Mutating a minibinder against a bacterial amidohydrolase-related domain-containing protein

Target sequence: MMWKVCDEFKIPIMVHTGTGIPFSLPAHCIGRAKQFPNVKCIFAHSGMILGAGEVFLAADECSNIYMDTSWTAAHHIEHMVKHYGAKRVMFAGDEASNIPSELAKYNTIDLTEEEWQWCMGRAANEVFRLGLQF

Starting binder: SERERVEAENERSMRGVVRLARAKGLSMAVIAQILALIGEAFEQGRPLADISTQAFALMARHGITRDELEDIARRAARN

The predicted pose of the binder on its target:
Amino acid sequence: MMWKVCDEFKIPIMVHTGTGIPFSLPAHCIGRAKQFPNVKCIFAHSGMILGAGEVFLAADECSNIYMDTSWTAAHHIEHMVKHYGAKRVMFAGDEASNIPSELAKYNTIDLTEEEWQWCMGRAANEVFRLGLQF
Amino acid sequence: SERERVEAENERSMRGVVRLARAKGLSMAVIAQILALIGEAFEQGRPLADISTQAFALMARHGITRDELEDIARRAARN
Repeated sequence: MMWKVCDEFKIPIMVHTGTGIPFSLPAHCIGRAKQFPNVKCIFAHSGMILGAGEVFLAADECSNIYMDTSWTAAHHIEHMVKHYGAKRVMFAGDEASNIPSELAKYNTIDLTEEEWQWCMGRAANEVFRLGLQF
Repeated sequence: SERERVEAENERSMRGVVRLARAKGLSMAVIAQILALIGEAFEQGRPLADISTQAFALMARHGITRDELEDIARRAARN
């Protein structure tokens, strides 16, 4: 029902993924993402390191899957950007107190200025239709 | 079936929450966050009245009242 409602109202779906979230496995979403290709699906936390492989599997299969990088290891963020493109990758903090450390992860990887701009705002701007100028 | 009836009722409740949030001028990002907090419970057949404190707090922060949510649930139950 949630995918159907989001398709109707053109709202992206946020799915929490990662360690300790047993009912939100990224691979579980592949069928739904294919059934509703116009719905943008955001994997919150991108598998929290241990689940990253399932996130990559789903991203390989479905172009409507986007990756929120909160709680994500810096080398997984770099992999996501270089393999799937920065347009599918979003910076997030999850908690306000985490923002400085989450930003520091991005400062440790080799992103172009354009890739940085996509991760830091442009991808979210398009997915959530925020109307921001870049 | 009972399951189908509960699913239809929860789907109507979810639409009602989206429509109310839009009427209050809430952004797509806020609406997506609300649905993320309530959607799994609805998929499991739990009613709108059974929403978590976290989900209610988010909605209340954005001006959605418990009375409005109860009205949505009542309307969803009648259809």

All structures and outcomes here are computed rather than measured, with each design judged at its predicted binding interface.

Round 1. The binder's Glu11 goes to Lys, Leu35 to Phe and Ala36 to Arg. Glu11 lies against target Met1 and forms a salt bridge with target Lys4, while Leu35 touches target Ile11 and Ala36 target Met14. Built from the starting design, this variant is predicted to be much the weaker binder. It has no reliable placement on the target. Charge repulsion at Lys4 or crowding by the larger side chains could be responsible.

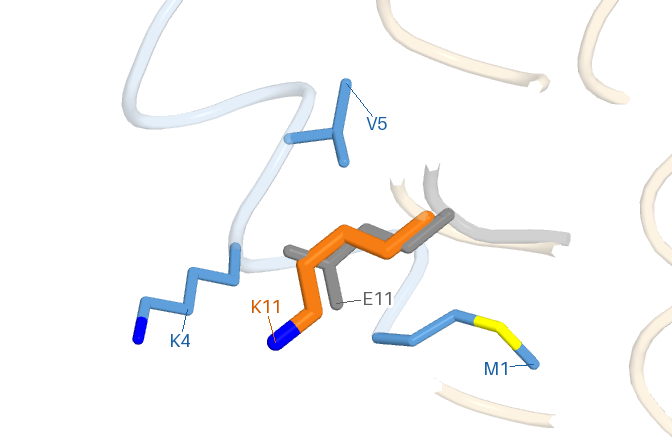
Binder Glu11 to Lys beside target Met1, Lys4 and Val5, with the old side chain gray, the new one orange and target residues blue. These views use one predicted model apiece and draw its polar contacts as dashes; the text follows the consensus of the predictions, so the two can differ.

Round 2. The binder's Met14 goes to Asn, Arg22 to Tyr and Gln33 to Asn. Binder Met14 rests on target Met1, Met2 and Val5, Arg22 touches target Phe9 and hydrogen-bonds to its backbone, and Gln33 grazes target Met14. This form is predicted to perform far worse than the starting design. Its position is uncertain, perhaps because a short, polar Asn covers a hydrophobic patch poorly.

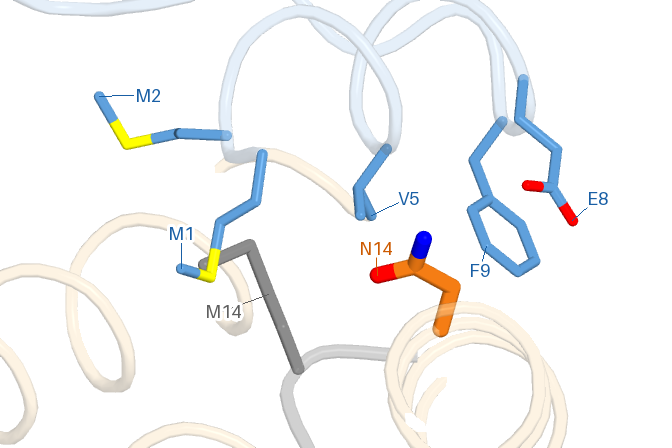
Binder Met14 to Asn, overlaid on the earlier pose, near target Met1, Met2 and Val5.

Round 3. The binder's Asn10 goes to Leu, Gly39 to Leu and Glu43 to Val. Asn10 and Glu43 touch target Met1, Glu43 also hydrogen-bonds to the backbone of target Met1 and Met2, and Gly39 skims the latter. Think of this set as a large downgrade to predicted binding. No dependable complex emerges. Val cannot make those side-chain hydrogen bonds, and Leu may not fit where Gly sits.

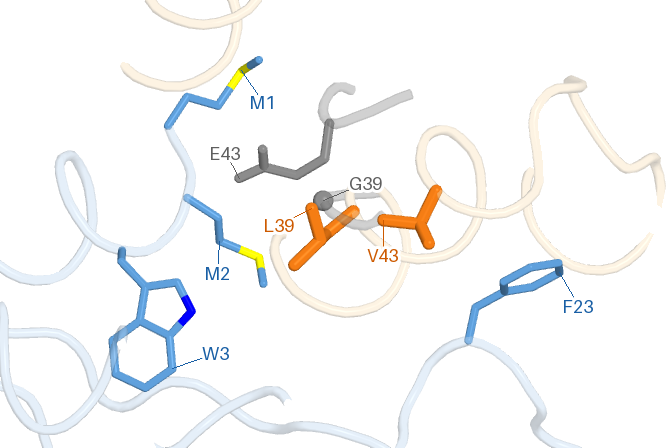
Binder Glu43 to Val and Gly39 to Leu, overlaid on the earlier pose, near target Met1, Met2 and Trp3.

Round 4. The binder's Met28, on helix 2, goes to Leu. The Met touches target Pro12, Phe128 and Arg129. From what the model says, this mutation likely enhances binding, and the variant becomes the best design so far. Leu28 keeps those partners and adds target Ile11, suggesting that its compact, forked side chain fits this spot more closely.

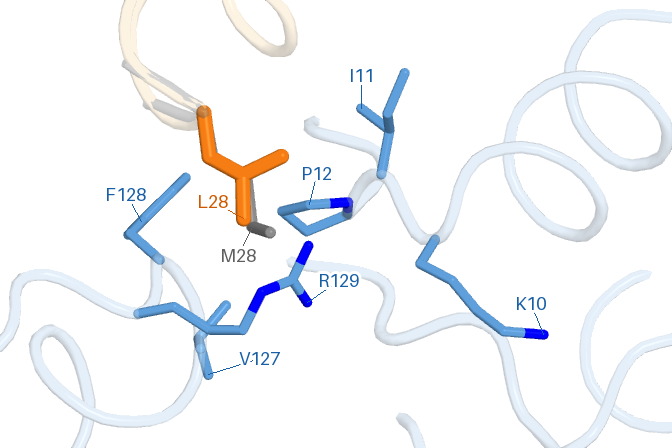
Binder Met28 to Leu among target Ile11, Pro12, Phe128 and Arg129.

Round 5. The binder's Glu11 goes to Gln, Leu28 to Pro and Glu43 to Lys. On the target, these residues hold Lys4, the patch around Pro12 and the Met1 and Met2 backbone, respectively. The variant is expected to perform far worse than the best design so far. Gln11 loses the salt bridge, Pro28 only grazes its patch, Lys43 leaves its partners, and binder Val18 and Leu35 come off target Ile11. Any of these losses could contribute.

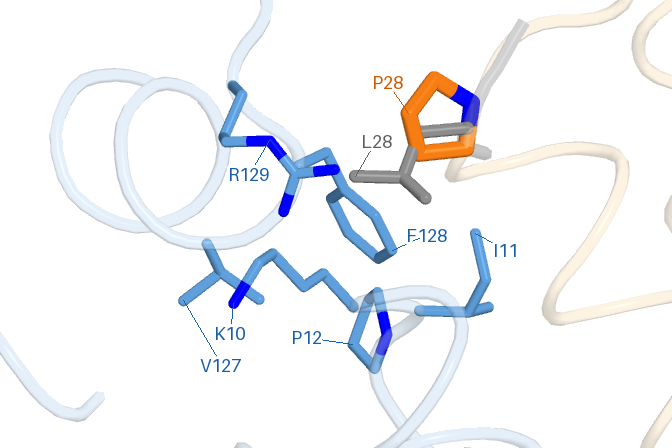
Binder Leu28 to Pro near target Ile11, Pro12, Phe128 and Arg129.

Round 6. The binder's Arg22 goes to Met, Leu28 to Tyr and Phe42 to Ile. Arg22 bonds to the backbone of target Phe9, Leu28 covers the target's Pro12 patch, and Phe42 brushes target Met1. Built from the best design so far, this variant is the weaker binder in prediction. Met22 touches target Phe9 and Ile11, Ile42 has no stable partner, and binder Glu7 and Met14 lose their packing on target Met1. Tyr28 hydrogen-bonds to target Arg129 but leaves the rest of the patch, possibly because its ring is too large.

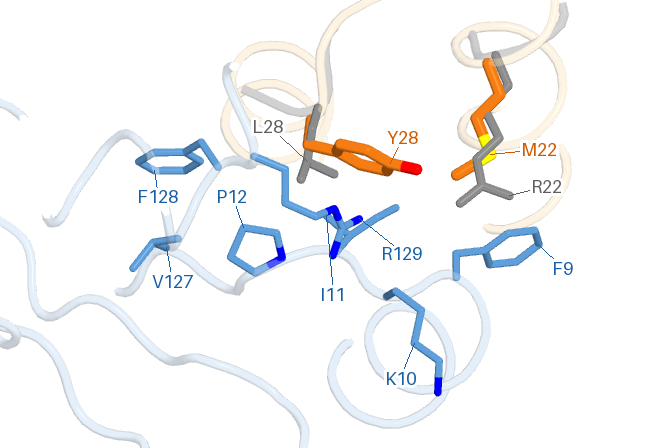
Binder Leu28 to Tyr and Arg22 to Met near target Phe9, Ile11 and Arg129.

Round 7. The binder's Met14 goes to Phe, Arg22 to Gln and Ile51 to Pro. On helix 1, Met14 covers target Met1, Met2 and Val5 and Arg22 holds target Phe9, while Ile51 lies in a loop without lasting target contact. This form is predicted to perform better than the best design so far, and all three mutations carry forward alongside Leu28. Phe14 keeps the same partners, Gln22 only skims Phe9, and binder Glu40 gains a hydrogen bond to target His16. The aromatic ring may fill its hydrophobic patch better, though its contribution is not isolated.

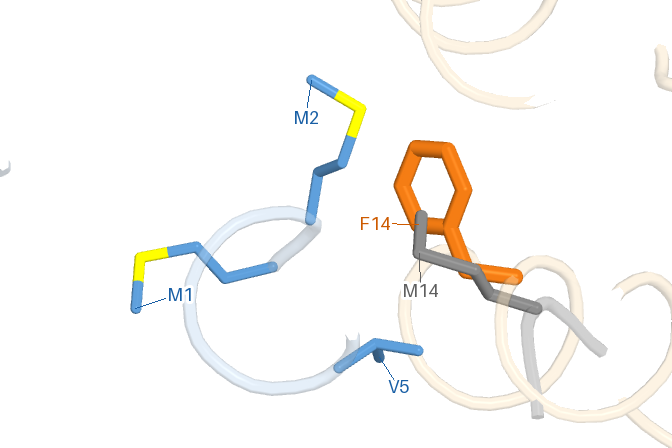
Binder Met14 to Phe against target Met1, Met2 and Val5.

Round 8. The binder's Arg15 goes to Trp, Gln22 to Met and Glu40 to Ser. Arg15 forms a salt bridge with target Glu8 and leans on target Phe9, which Gln22 grazes, and Glu40 bonds to target His16. Think of these mutations as a steep downgrade to modelled binding. The binder cannot be placed reliably, plausibly because polar anchors are removed from both contacting helices at once.

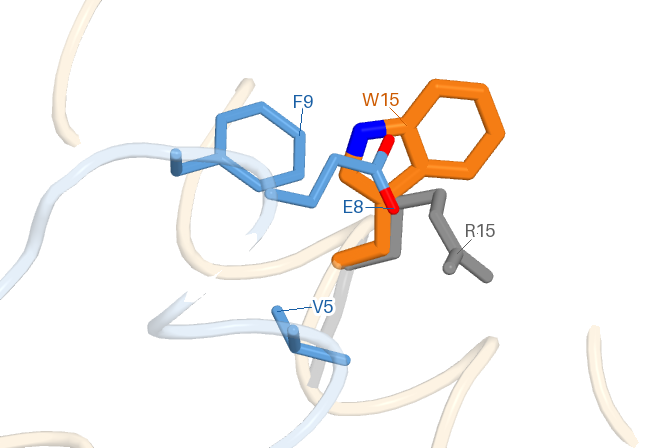
Binder Arg15 to Trp, overlaid on the earlier pose, near target Val5, Glu8 and Phe9.

Round 9. The binder's Glu7 goes to Ile, Ala36 to Ile and Leu37 to Phe. Glu7 now only brushes target Met1, Ala36 sits on target Met14, and Leu37 has no regular target partner. According to the model, this set likely diminishes binding greatly. Ile36 reaches target Met2, Met14 and Ile21, but binder Ala32 leaves target Met14 and the bond to target His16 disappears. Extra bulk at position 36 may prop helix 2 away from the surface.

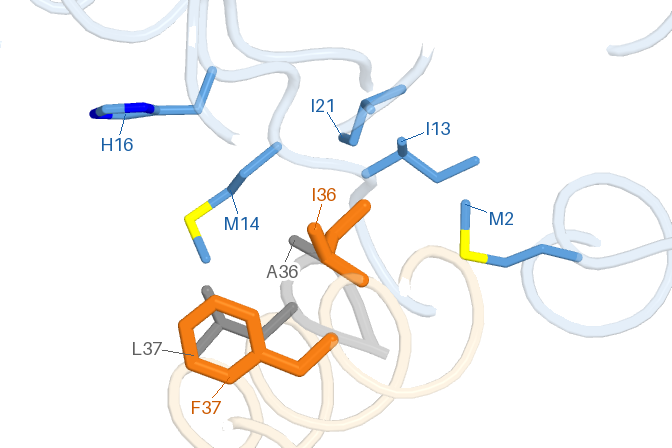
Binder Ala36 to Ile and Leu37 to Phe near target Met2, Met14, His16 and Ile21.

Round 10. The binder's Val18, which sits on helix 1 against target Phe9 and Ile11, goes to Met. The variant is computed to perform far worse than the best design so far. Met18 keeps the same partners, while binder Arg15 gains target Val5 and binder Ala32 loses target Met14. These shifts hardly explain so large a drop, although a longer side chain may disturb a tight fit.

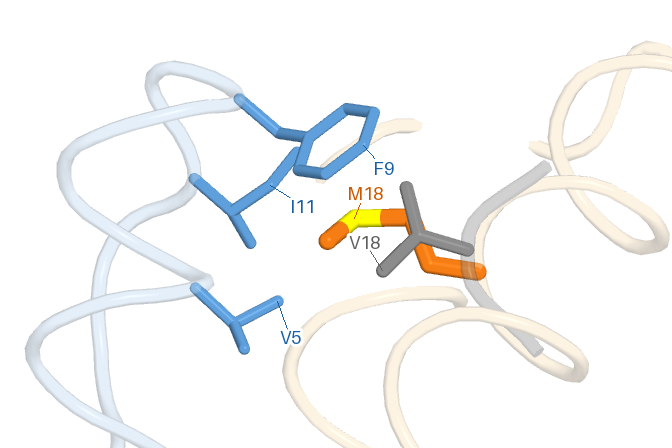
Binder Val18 to Met beside target Val5, Phe9 and Ile11.

Round 11. The binder's Glu7 goes to Leu, Ile31 to Arg and Glu40 to Leu. Glu7 skims target Met1, Ile31 presses on target Ile11, and Glu40 bonds to target His16. Made from the best design so far, this variant is predicted to bind much more weakly. Leu7 stays peripheral, Arg31 scarcely meets Ile11, and Leu40 trades His16 for target Pro22. Putting a charge by a hydrophobic residue and removing a hydrogen bond are both plausible costs.

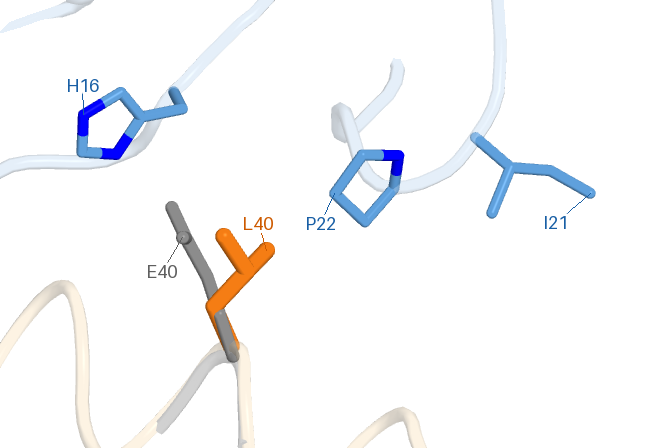
Binder Glu40 to Leu near target His16, Ile21 and Pro22.

Round 12. The binder's Arg15 goes to Trp, Arg19 to Leu and Leu35 to Tyr. Both arginines lie on target Phe9, Arg15 also pairs with target Glu8, and Leu35 touches target Ile11. In the model, this form performs far worse than the best design so far and has no trustworthy pose. Trp15 is a suspect because round 8 shares it, but it is not tested alone, and Tyr35 may also crowd the interface.

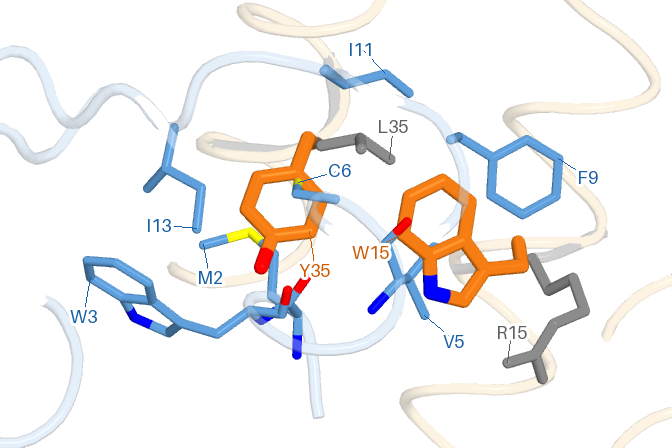
Binder Arg15 to Trp and Leu35 to Tyr, overlaid on the earlier pose, near target Val5, Phe9 and Ile11.

Round 13. The binder's Ala23 goes to Ser, Ile38 to Met and Ala60 to Arg. They lie on helices 1, 2 and 3, and none consistently touches the target. Think of the set as roughly neutral for predicted binding; it is not carried forward. The new residues also stay off the target, which probably explains the result, although binder Glu11 gains a hydrogen bond to the backbone of target Met1.

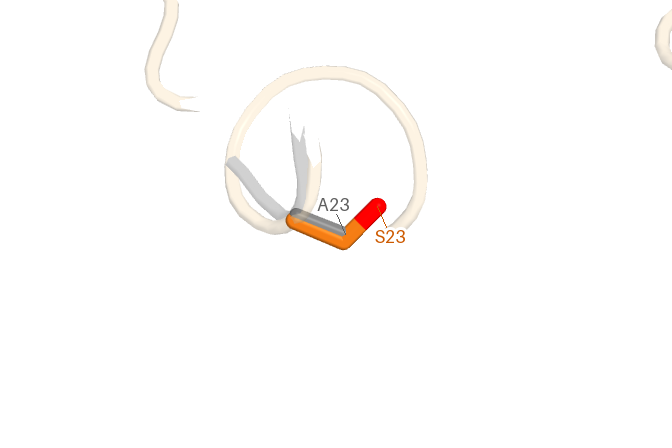
Binder Ala23 to Ser, with no target residue near enough to draw.

Round 14. The binder's Val18, seated against target Phe9 and Ile11, goes to Arg. From what the model says, this mutation likely diminishes binding severely. No clear binding position remains. A long, charged side chain probably suits neither the space nor the hydrophobic character of this site.

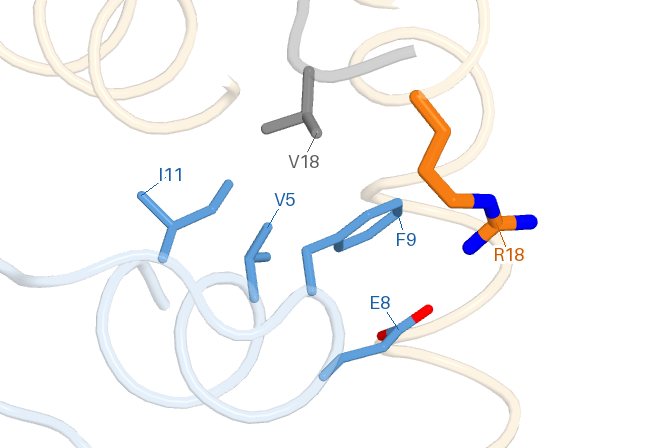
Binder Val18 to Arg, overlaid on the earlier pose, near target Glu8, Phe9 and Ile11.

Round 15. The binder's Glu11 goes to Met, Gln22 to Val and Leu28 to Gly. Glu11 pairs with target Lys4, Gln22 brushes target Phe9, and Leu28 fills the target's Pro12 patch. The variant is expected to perform far worse than the best design so far. Its contacts cannot be assigned confidently. Met cannot form the salt bridge, and Gly offers no side chain and tends to loosen helices, so several costs may add up.

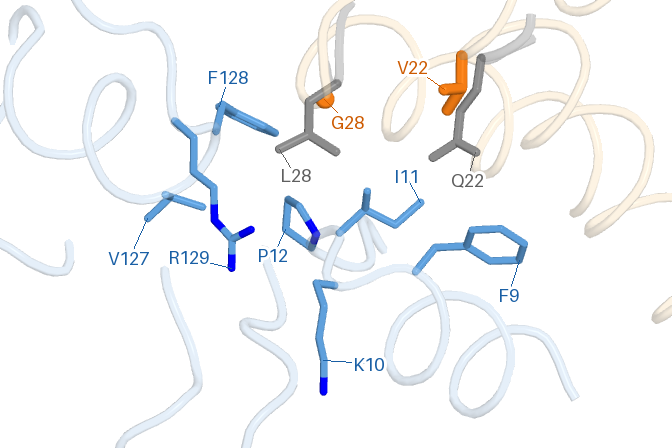
Binder Leu28 to Gly and Gln22 to Val near target Phe9, Pro12 and Phe128.

Round 16. The binder's Val18, in contact with target Phe9 and Ile11, goes to Ile. Built from the best design so far, this variant is modelled as the weaker binder. Ile18 keeps its partners, but binder Arg15 and Arg19 lose their packing on target Phe9, and binder Glu11 packs against target Val5 instead of Lys4. Even one added carbon seems enough to shift helix 1.

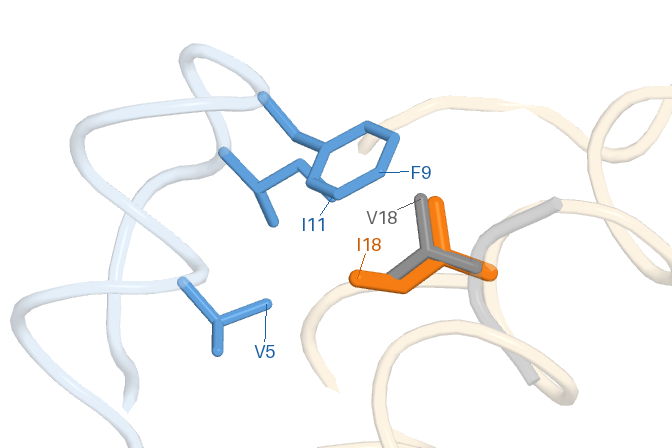
Binder Val18 to Ile beside target Val5, Phe9 and Ile11.

Round 17. The binder's Leu28, which touches target Ile11, Pro12, Phe128 and Arg129, goes to Val. This form is predicted to perform far worse than the best design so far, and its placement is unresolved. Val is hydrophobic too, but it is shorter and branches next to the backbone, so it may fall short of the patch or destabilize the helix.

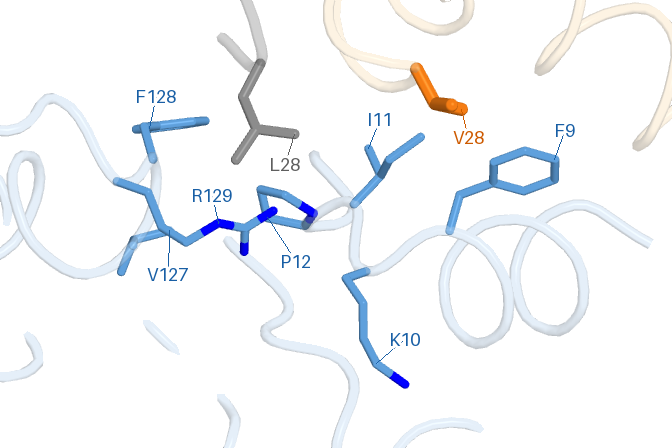
Binder Leu28 to Val, overlaid on the earlier pose, near target Ile11, Pro12, Phe128 and Arg129.

Round 18. The binder's Leu28, on that same target patch, goes to Asp. Think of this as a roughly neutral mutation for predicted binding, so Leu stays. Asp28 gives up the packing and forms a salt bridge with target Arg129, which may compensate. Elsewhere, binder Leu35 moves from target Ile11 to Met2, binder Ala32 leaves target Met14, and binder Glu11 bonds to the backbone of target Met1.

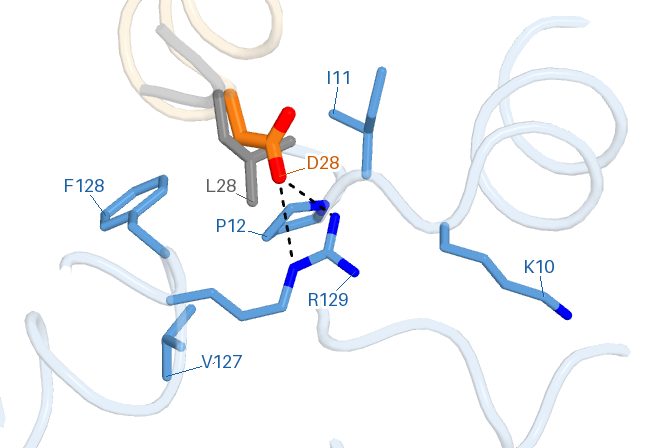
Binder Leu28 to Asp near target Pro12, Phe128 and Arg129.

The best design overall comes from round 7 and is predicted to bind far better than the start. It carries Met14 to Phe, Arg22 to Gln, Met28 to Leu and Ile51 to Pro, and its interface is modelled with confidence.

Final binder: SERERVEAENERSFRGVVRLAQAKGLSLAVIAQILALIGEAFEQGRPLADPSTQAFALMARHGITRDELEDIARRAARN

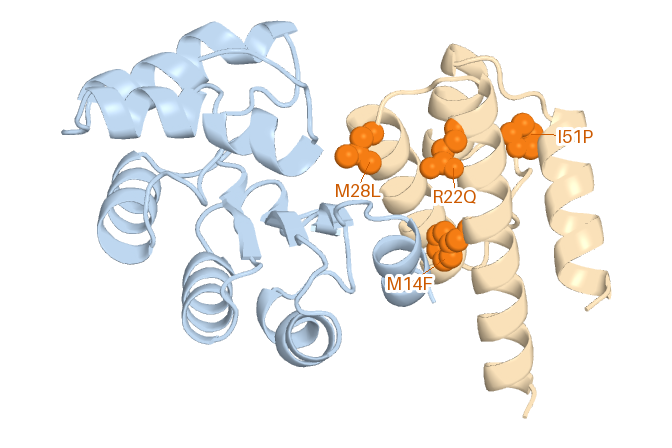
The final complex, with the target pale blue, the binder pale orange and side chains that differ from the start as orange spheres.

The predictions favor two binder helices enclosing target Phe9 and Ile11 with closely fitted hydrophobic side chains. The firmest evidence comes from single mutations. Binder position 18 favors the small Val, with Ile worse and Met or Arg far worse. Position 28 favors Leu over Met and accepts Asp paired with target Arg129 about equally, while Val there is very costly.

The remaining preferences are inferred from grouped mutations and modelled contacts. On binder helix 1, they point to a large hydrophobic residue such as Phe14 over target Met1, Met2 and Val5, with Glu11 opposite target Lys4, Arg15 opposite target Glu8, and Arg19 along target Phe9. On binder helix 2, they point to aliphatic Ile31 and Leu35 on target Ile11, small Ala32 and Ala36 over target Met14, and a hydrogen-bonding residue such as Glu40 at target His16. The predictions argue against adding bulk where the helices lie close to the target, placing Arg at binder position 18 or 31, and trading the flanking salt bridges and hydrogen bond for hydrophobic side chains.